A phenylalanine on one strand of the target, the molybdopterin synthase sulfur carrier subunit from Laurasiatheria, lay where all three CDR loops of a 118-residue nanobody met. Around it were nonpolar side chains and a charged region of glutamates and arginine.

Target sequence: MVPRCQVEVLYFAKSAEIAGIRSETISVPQEIKALQLWNEIETRHPGLADVRNQVIFAVRQEYVELGDQLLLLQSGDEIAIIPPISGG

Starting nanobody: QVQLVESGGGLVQPGGSLRLSCVDSRSIPRIDYENWYRQAPGKERELVAALILGTIEQYADSVKGRFTISRDNAKNTVYLQMRDLKPEDTAVYYCNLEDLRSDEPGPWGQGTQVTVSS

Here is the predicted structure of the unmutated complex.
Amino acid sequence: MVPRCQVEVLYFAKSAEIAGIRSETISVPQEIKALQLWNEIETRHPGLADVRNQVIFAVRQEYVELGDQLLLLQSGDEIAIIPPISGG
Amino acid sequence: QVQLVESGGGLVQPGGSLRLSCVDSRSIPRIDYENWYRQAPGKERELVAALILGTIEQYADSVKGRFTISRDNAKNTVYLQMRDLKPEDTAVYYCNLEDLRSDEPGPWGQGTQVTVSS
């Protein structure tokens, strides 16, 4: 059994519009690749695929590249989905 | 030059500076997203600066390098420092503070007029 933890996902700006919610708690494996974590979030909110290549993905307030980087998560960790500000 | 700045806004010549202030609502237990918007006549309100999770700063391209968002936790105040102001920065500037874990929307400021004119 892969250990799991409860993390909070915060949806900023356009990502909140897409998800229909500004935050939620989800259960994820404690050891998970960054891209796999994104895929779990995208599965819950398929419209996020539209912004996947534009967003800043942050774990514990630090930028994380979506790829094979292995994350070690703990319950209460925060995952932020931060799309760029639309230009003026 | 800069005249009286009553809520941070005012009349300023091109190239001038202003610092806008927004007093944080004490009813918000945690603030995840602190925003400055502006709305010029005949235009839609646009997000110009954001302080995210107290650390991540974002700026619209039109103000990047000239505006700085910051917070003074002791005074529960969010600032927008504007430098090298241009006529196209003329607008009413609005503050908005949010706790994304709450189902309730965060409060808006009343807005402050910034006018950049020679």

All structures and changes in binding described here were computed predictions, not laboratory measurements. Residues are numbered sequentially along each chain, not by an antibody scheme.

At the start, binder residues Y33, I52, L53 and L100 surrounded that phenylalanine, target F12. Salt bridges joined binder R30 to target E78, binder R101 to target E8 and E78, and binder E98 to target R22. Each mutant was made from the best design so far, the incumbent, and compared with it.

## Mutant 1: L53V+I56F

In CDR2, binder L53 rested against target F12 and Q61, while binder I56 only grazed target I82. The predicted verdict on L53V+I56F was an improved binder, and it became the incumbent.

V53 kept the leucine's partners, whereas F56 spread across target I56, A58, Q61, E62, Y63 and I82. Binder D32 also came against target L10 and near the like-charged E78. The broad ring probably helped by covering surface that isoleucine had left open, although the substitutions were not separated here.

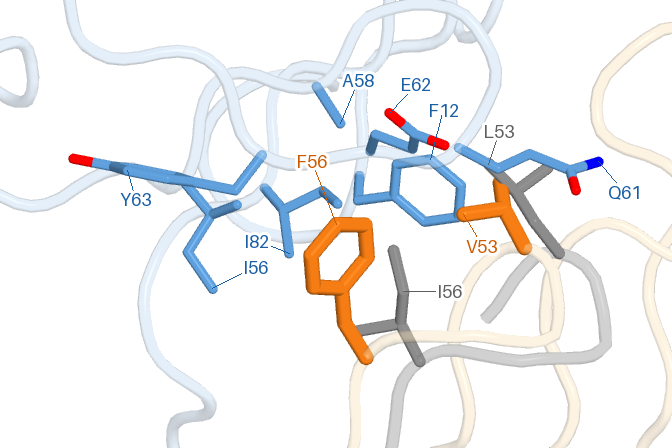
L53V+I56F near target F12, Q61, Y63 and I82, with old side chains gray, new ones orange and target residues blue. Dashes in these pictures mark polar contacts in a single prediction; the text goes by what most predictions agree on, which may be fewer bonds.

## Mutant 2: V53P+F56M

V53P+F56M replaced the valine beside target F12 and Q61 and the ring on the patch around target Y63. Predicted association was strongly disfavored relative to the incumbent.

No reliable bound arrangement emerged. Proline may have distorted the CDR2 backbone, and flexible methionine may have replaced a flat ring poorly.

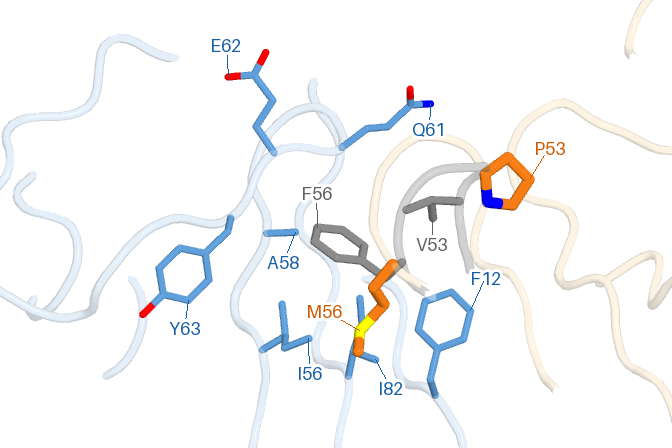
V53P+F56M laid onto the incumbent's pose, with target F12, Q61, Y63 and I82.

## Mutant 3: Y59F+L100I

Binder Y59 in CDR2 brushed target I85, and L100 in CDR3 lay against target L10, F12 and R22. Y59F+L100I was predicted to disfavor binding.

F59 lightly touched target I85 and S86, I100 kept the leucine's partners, and binder D32 left target L10. These small shifts did not clearly explain the loss.

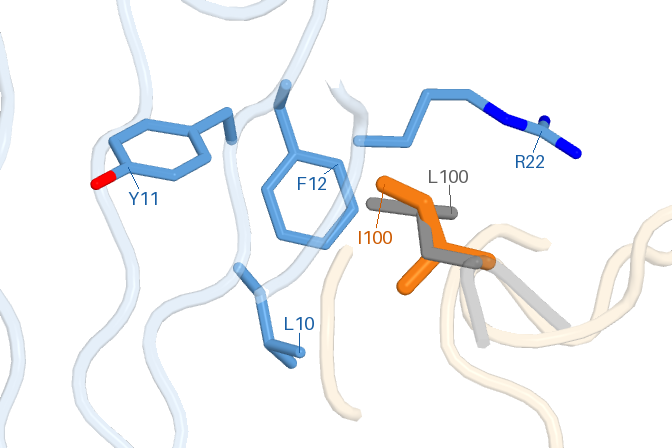
L100I beside target L10, Y11, F12 and R22.

## Mutant 4: V53I

V53I lengthened the CDR2 side chain touching target F12 and Q61 by one carbon. The computed verdict was an equivalent binder, so V53 stayed.

I53 met the same residues, while binder D32 moved away from target L10 and E78. The position apparently had room for the extra carbon but gained nothing from it.

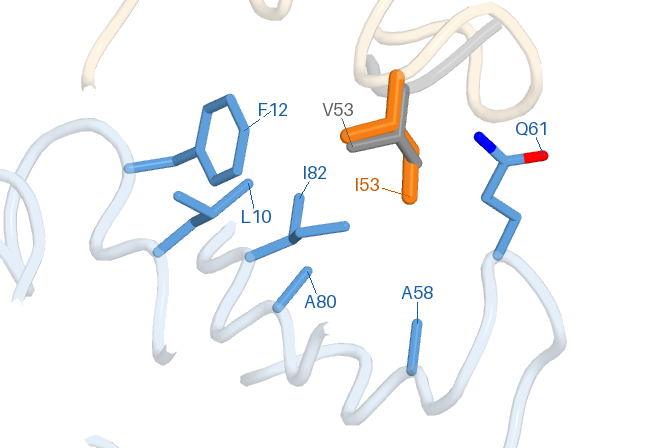
V53I among target L10, F12, Q61 and A80.

## Mutant 5: I52F+Q58L

In CDR2, I52 pressed on target F12 and I82, while Q58 hydrogen-bonded to the backbone of target P83 and leaned on I85. With I52F+Q58L, modelled association was heavily disfavored.

The binder could not be placed with confidence. Leucine cannot make glutamine's side-chain hydrogen bond, and phenylalanine may have crowded target F12; either could have been responsible.

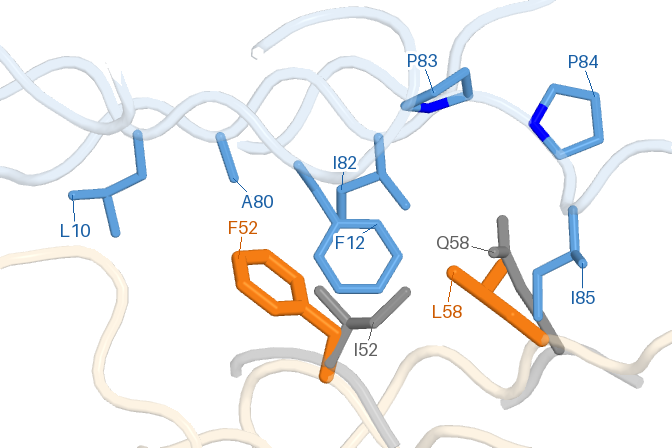
I52F+Q58L with target F12, I82, P83 and I85.

## Mutant 6: F56V+Y59N

Binder F56 covered the patch around target A58 and Y63, whereas Y59 scarcely reached target I85. Removing both rings with F56V+Y59N was predicted to disfavor binding severely.

No dependable complex was obtained. Valine was probably too short to span the patch, though a cost from Y59N could not be excluded.

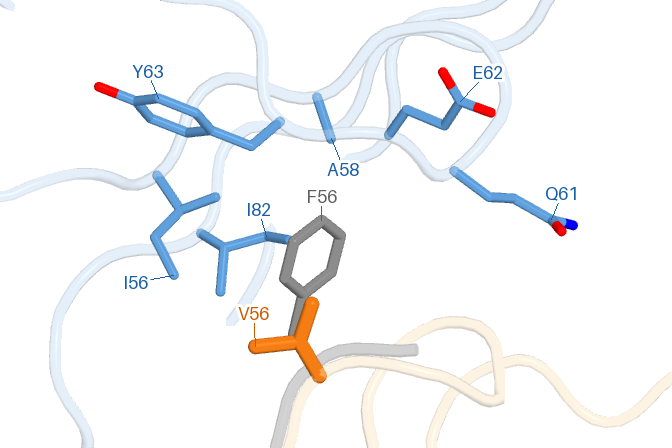
F56V laid onto the incumbent's pose, with target I56, A58, Y63 and I82.

## Mutant 7: Y33F+R101I

Y33 in CDR1 sat against target F12, and R101 in CDR3 formed salt bridges with target E8 and E78. For Y33F+R101I, the predicted verdict was a greatly impaired binder.

Its placement was too uncertain to show contacts. Losing a positive charge beside the glutamates seemed a likelier cause than losing a hydroxyl, but neither change was tested alone.

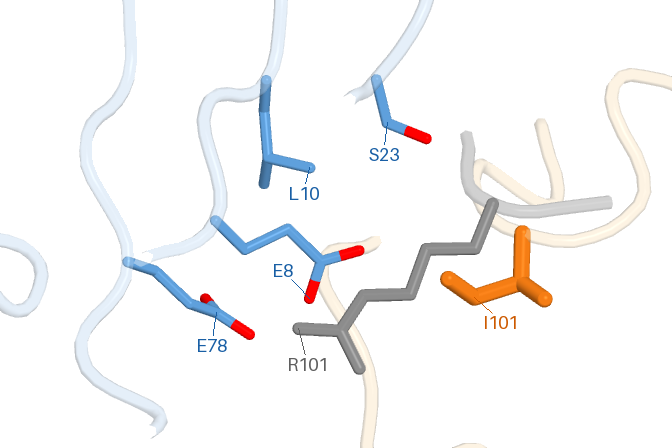
R101I laid onto the incumbent's pose, with target E8, L10, S23 and E78.

## Mutant 8: I52V

I52V trimmed one carbon from the CDR2 residue lying on target F12 and I82. Predicted association was favored over the incumbent, and V52 was carried forward with V53 and F56.

Valine retained both partners, and binder D32 lost its contact with target L10. The smaller side chain may have fitted a tight space more comfortably, although the contacts alone did not account for the gain.

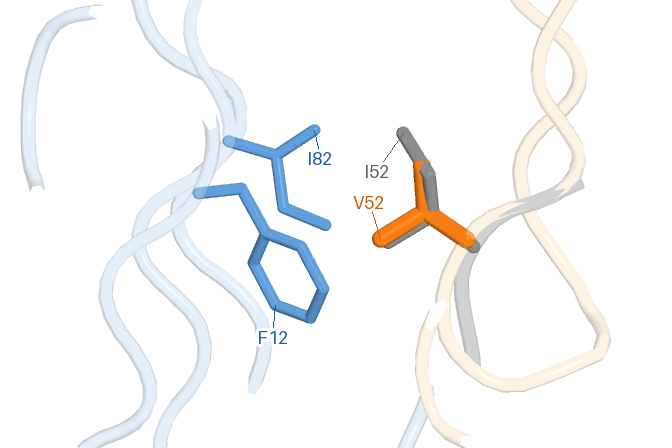
I52V beside target F12 and I82.

## Mutant 9: R101S+S102R

Binder R101 paired with target E8 and E78 and touched L10, while its neighbor S102 made a backbone hydrogen bond to target R22. R101S+S102R, which moved the arginine one step along CDR3, was predicted to disfavor binding.

S101 only skimmed target E8 and S23, and R102 found no lasting partner. Binder R30 gained a salt bridge to target E8, apparently too little compensation. The arginine's exact position seemed to matter, since net charge was unchanged.

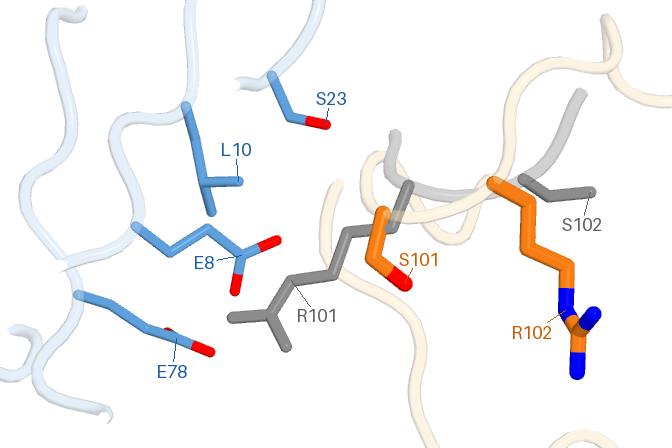
R101S+S102R with target E8, L10, S23 and E78.

## Mutant 10: F56Y+L100N

F56Y+L100N added a hydroxyl to the ring facing target A58 and Y63, and put an amide where leucine had met target L10, F12 and R22. The computed verdict was a severely impaired binder.

No convincing binding geometry was found. The hydroxyl may have been buried without a partner, or the short asparagine may have lost leucine's packing without reaching new hydrogen bonds.

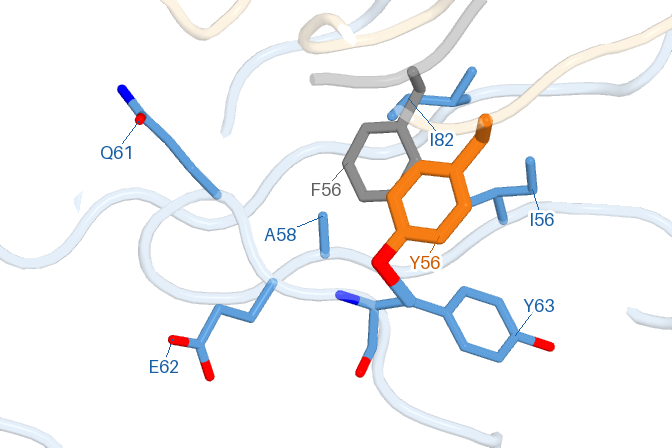
F56Y with target A58, Q61, E62 and Y63.

## Mutant 11: A50I+R101Y

A50 in CDR2 made glancing contact with target I85, and binder R101 bridged target E8 and E78. For A50I+R101Y, predicted association fell far below the incumbent's.

The bound position was left uncertain. Tyrosine could not supply arginine's charge, and isoleucine may have been too bulky for the alanine's space.

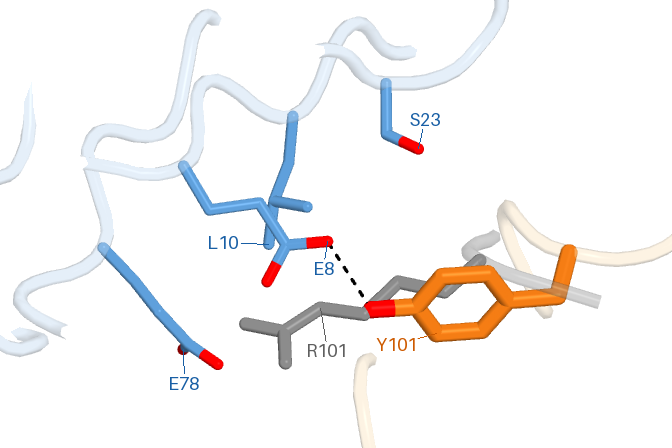
R101Y with target E8, L10, S23 and E78.

## Mutant 12: F56I+E98I

Binder F56 lay across the patch that included target Y63 and I82, and E98 in CDR3 formed a salt bridge with target R22. F56I+E98I strongly disfavored binding in the prediction.

There was no trustworthy structure to inspect. Giving up aromatic packing and a charge pair together plausibly weakened separate parts of the interface.

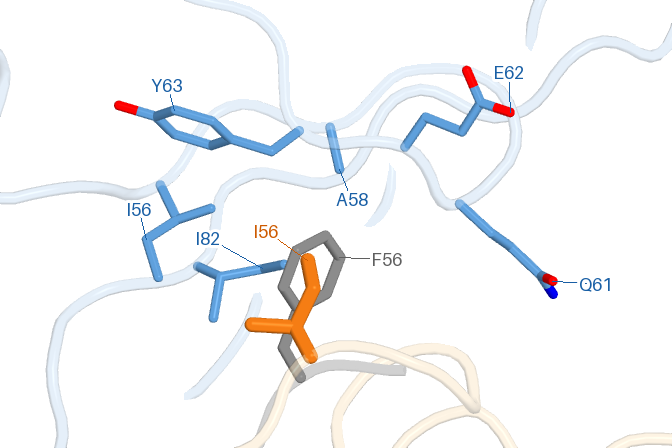
F56I with target I56, A58, Y63 and I82.

## Mutant 13: D32E+T55I+R101K

D32 in CDR1 touched target F12 and sat near E78, T55 in CDR2 grazed target Q61, and binder R101 engaged target E8, L10 and E78. The predicted verdict on D32E+T55I+R101K was a much poorer binder.

It took up no reliable position. Lysine keeps the charge but lacks arginine's broad hydrogen-bonding head, and the longer E32 may have increased repulsion from target E78. The share of each substitution remained unknown.

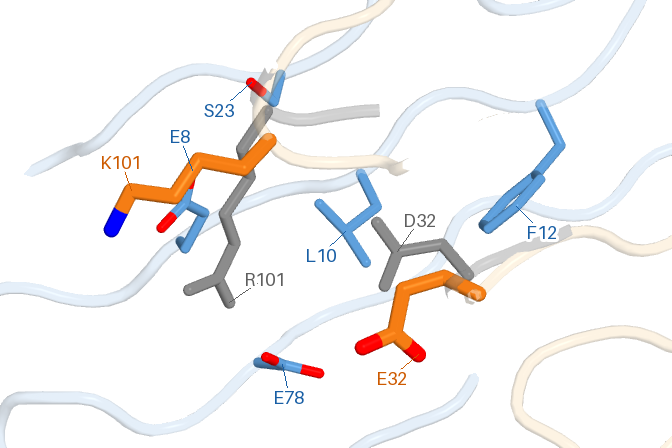
D32E+R101K laid onto the incumbent's pose, with target E8, F12 and E78.

## Mutant 14: V52Y+F56V+Q58Y

Along CDR2, V52 touched target F12 and I82, F56 covered the adjoining patch, and Q58 held the backbone of target P83. With V52Y+F56V+Q58Y, computed association was sharply disfavored.

The new contacts could not be established. Tyrosines at binder positions 52 and 58 may have crowded the interface, while valine probably left the ring's former space underfilled.

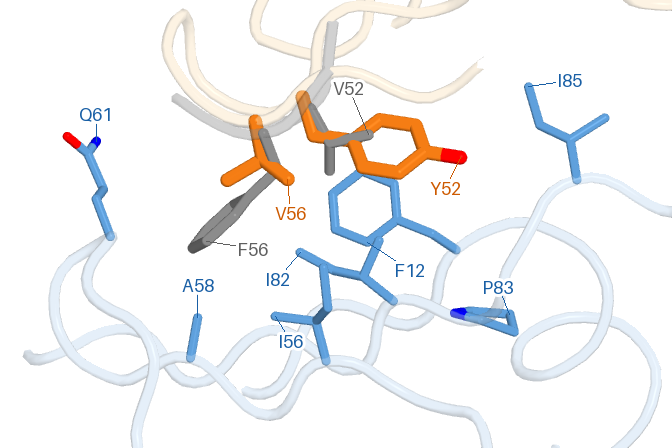
V52Y+F56V laid onto the incumbent's pose, with target F12, A58, Q61 and I82.

## Mutant 15: Y33G+V53L

Binder Y33 and V53 both rested on target F12, with V53 also meeting target Q61. Y33G+V53L had a neutral predicted influence on binding, and the incumbent stayed.

G33 hardly reached target F12, and L53 kept the valine's partners. Binder L100 gained contact with target Y11, while F56 lost target Y63 and E98 lost its salt bridge to target R22. The Y33 ring thus seemed dispensable here, perhaps because packing elsewhere compensated.

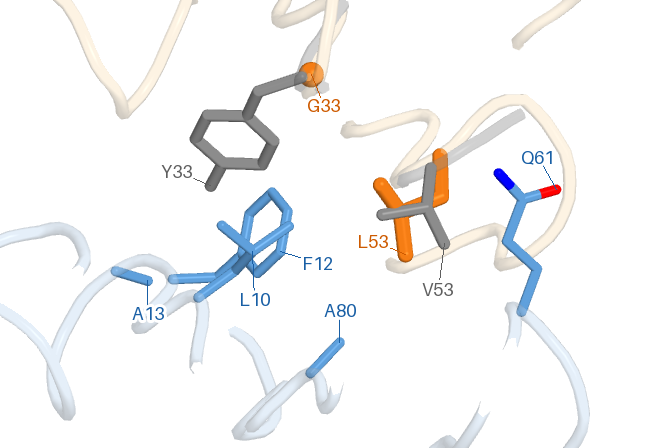
Y33G+V53L near target L10, F12, A13 and Q61.

## Mutant 16: V53M+F56M+Y59M

V53M+F56M+Y59M put methionine at the CDR2 positions that had faced target F12 and Q61, covered the patch around target Y63, and brushed target I85. The modelled verdict was an impaired binder.

M53 additionally reached target L10 and E78, and M59 remained peripheral. M56 kept target A58, Q61, Y63 and I82 but lost target I56 and E62. Incomplete coverage of this patch may have outweighed the longer reach of M53.

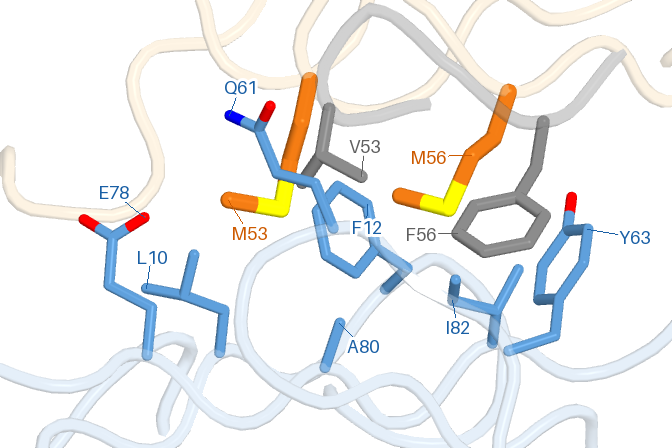
V53M+F56M with target L10, F12, Y63, E78 and I82.

## Mutant 17: F56I

F56I alone restored the starting residue where the ring had contacted target I56, A58, Q61, E62, Y63 and I82. Predicted association was strongly disfavored relative to the incumbent.

The binder's isoleucine reached only target I56 and I82. This single substitution isolated the value of F56 and suggested that the patch needed the breadth of a ring as well as nonpolar character.

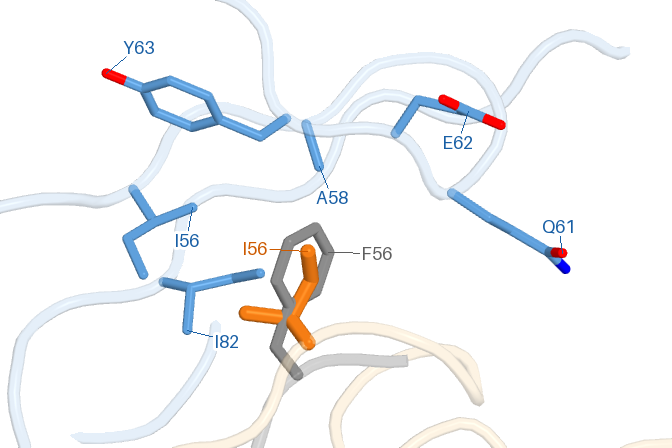
F56I against target I56, A58, Q61, E62, Y63 and I82.

## Mutant 18: P29D+E34D+L100Q

P29 and E34 in CDR1 had no persistent contact with the target, while L100 in CDR3 lay on target L10, F12 and R22. P29D+E34D+L100Q was predicted to favor binding strongly, and all three substitutions entered the incumbent.

Q100 still lay against target F12 and R22, but also hydrogen-bonded to R22 and the backbone of target Y11, and made a backbone hydrogen bond to target S23. Neither new aspartate engaged the target steadily. Binder R30 lost its salt bridge to target E78, and D32 left target F12.

Glutamine plausibly had the length to keep packing while satisfying nearby polar groups. The CDR1 substitutions may also have helped indirectly, so the gain could not be assigned to Q100 alone.

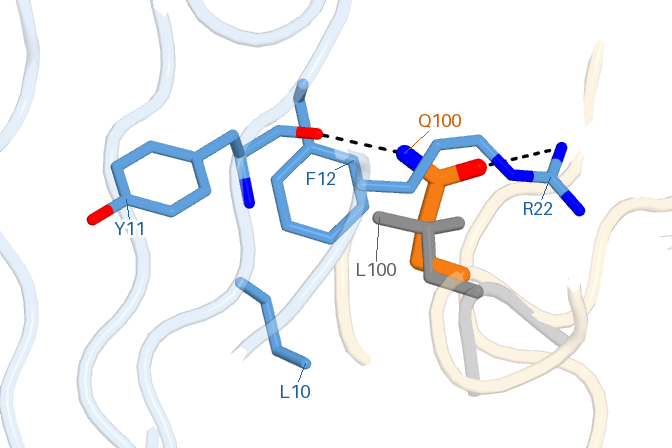
L100Q beside target L10, Y11, F12 and R22.

## Mutant 19: V52I+F56I

V52I+F56I reverted both the valine on target F12 and I82 and the ring on the neighboring patch. The predicted verdict was a greatly impaired binder.

I52 kept the valine's partners, but binder I56 again met only target I56 and I82. Binder T55 gained a hydrogen bond to the backbone of target Q61, and Q58 reached target P84, while E104 lost its backbone hydrogen bond to target R22. Isoleucine had fared worse at each position separately, so both reversions probably contributed.

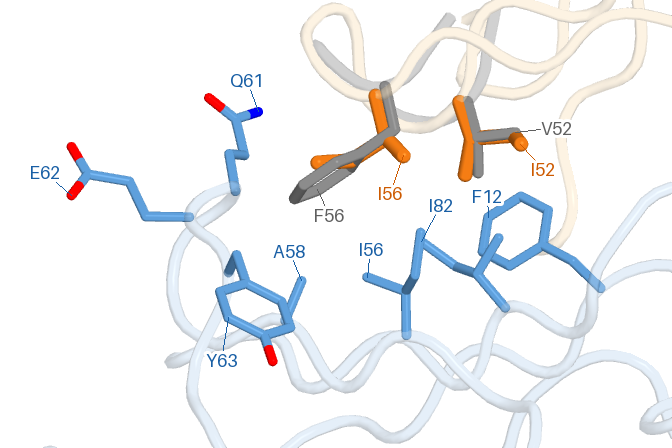
V52I+F56I with target F12, I56, Y63 and I82.

## The resulting design and what the target favored

The best design was mutant 18, which carried P29D+E34D+I52V+L53V+I56F+L100Q relative to the starting nanobody and was predicted to bind far better than it.

Final sequence: QVQLVESGGGLVQPGGSLRLSCVDSRSIDRIDYDNWYRQAPGKERELVAALVVGTFEQYADSVKGRFTISRDNAKNTVYLQMRDLKPEDTAVYYCNLEDQRSDEPGPWGQGTQVTVSS

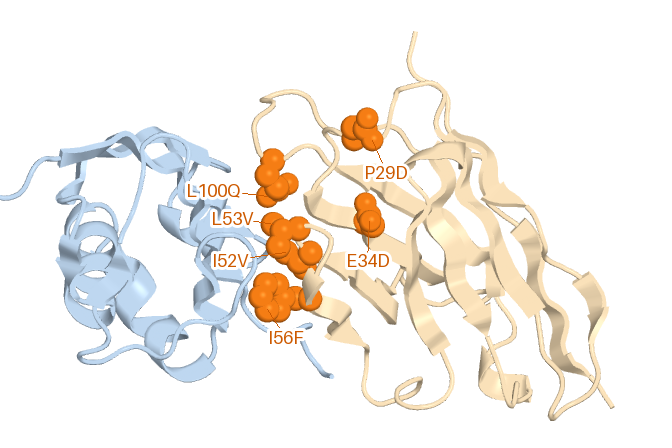
The whole final complex, with the target pale blue, the binder pale orange and side chains that differ from the start as orange spheres.

In CDR2, the predictions favored closely fitted nonpolar side chains. The clearest preference was phenylalanine at binder position 56, spread over the patch around target A58, Y63 and I82. Beside target F12, valine was preferred to isoleucine at binder position 52, while position 53 accepted valine, isoleucine or, alongside Y33G, leucine. The best design also kept Q58 on the backbone of target P83 and framework L47 on target I85.

In CDR3, the predictions favored well-placed polar groups: arginine at 101 facing target E8 and E78, and, together with P29D+E34D, glutamine at 100 reaching target Y11 and R22. That target arginine was further held by a salt bridge from binder E98 and backbone hydrogen bonds from D99, S102 and E104.

The predictions argued against replacing binder F56 or R101, since every mutant that did so fared worse, even with similar residues such as tyrosine at 56 or lysine at 101. Aromatic residues at 52, proline at 53, asparagine at 100 and loss of Q58 also looked best avoided. Apart from F56I, all of these warnings came from combined substitutions and were therefore less certain.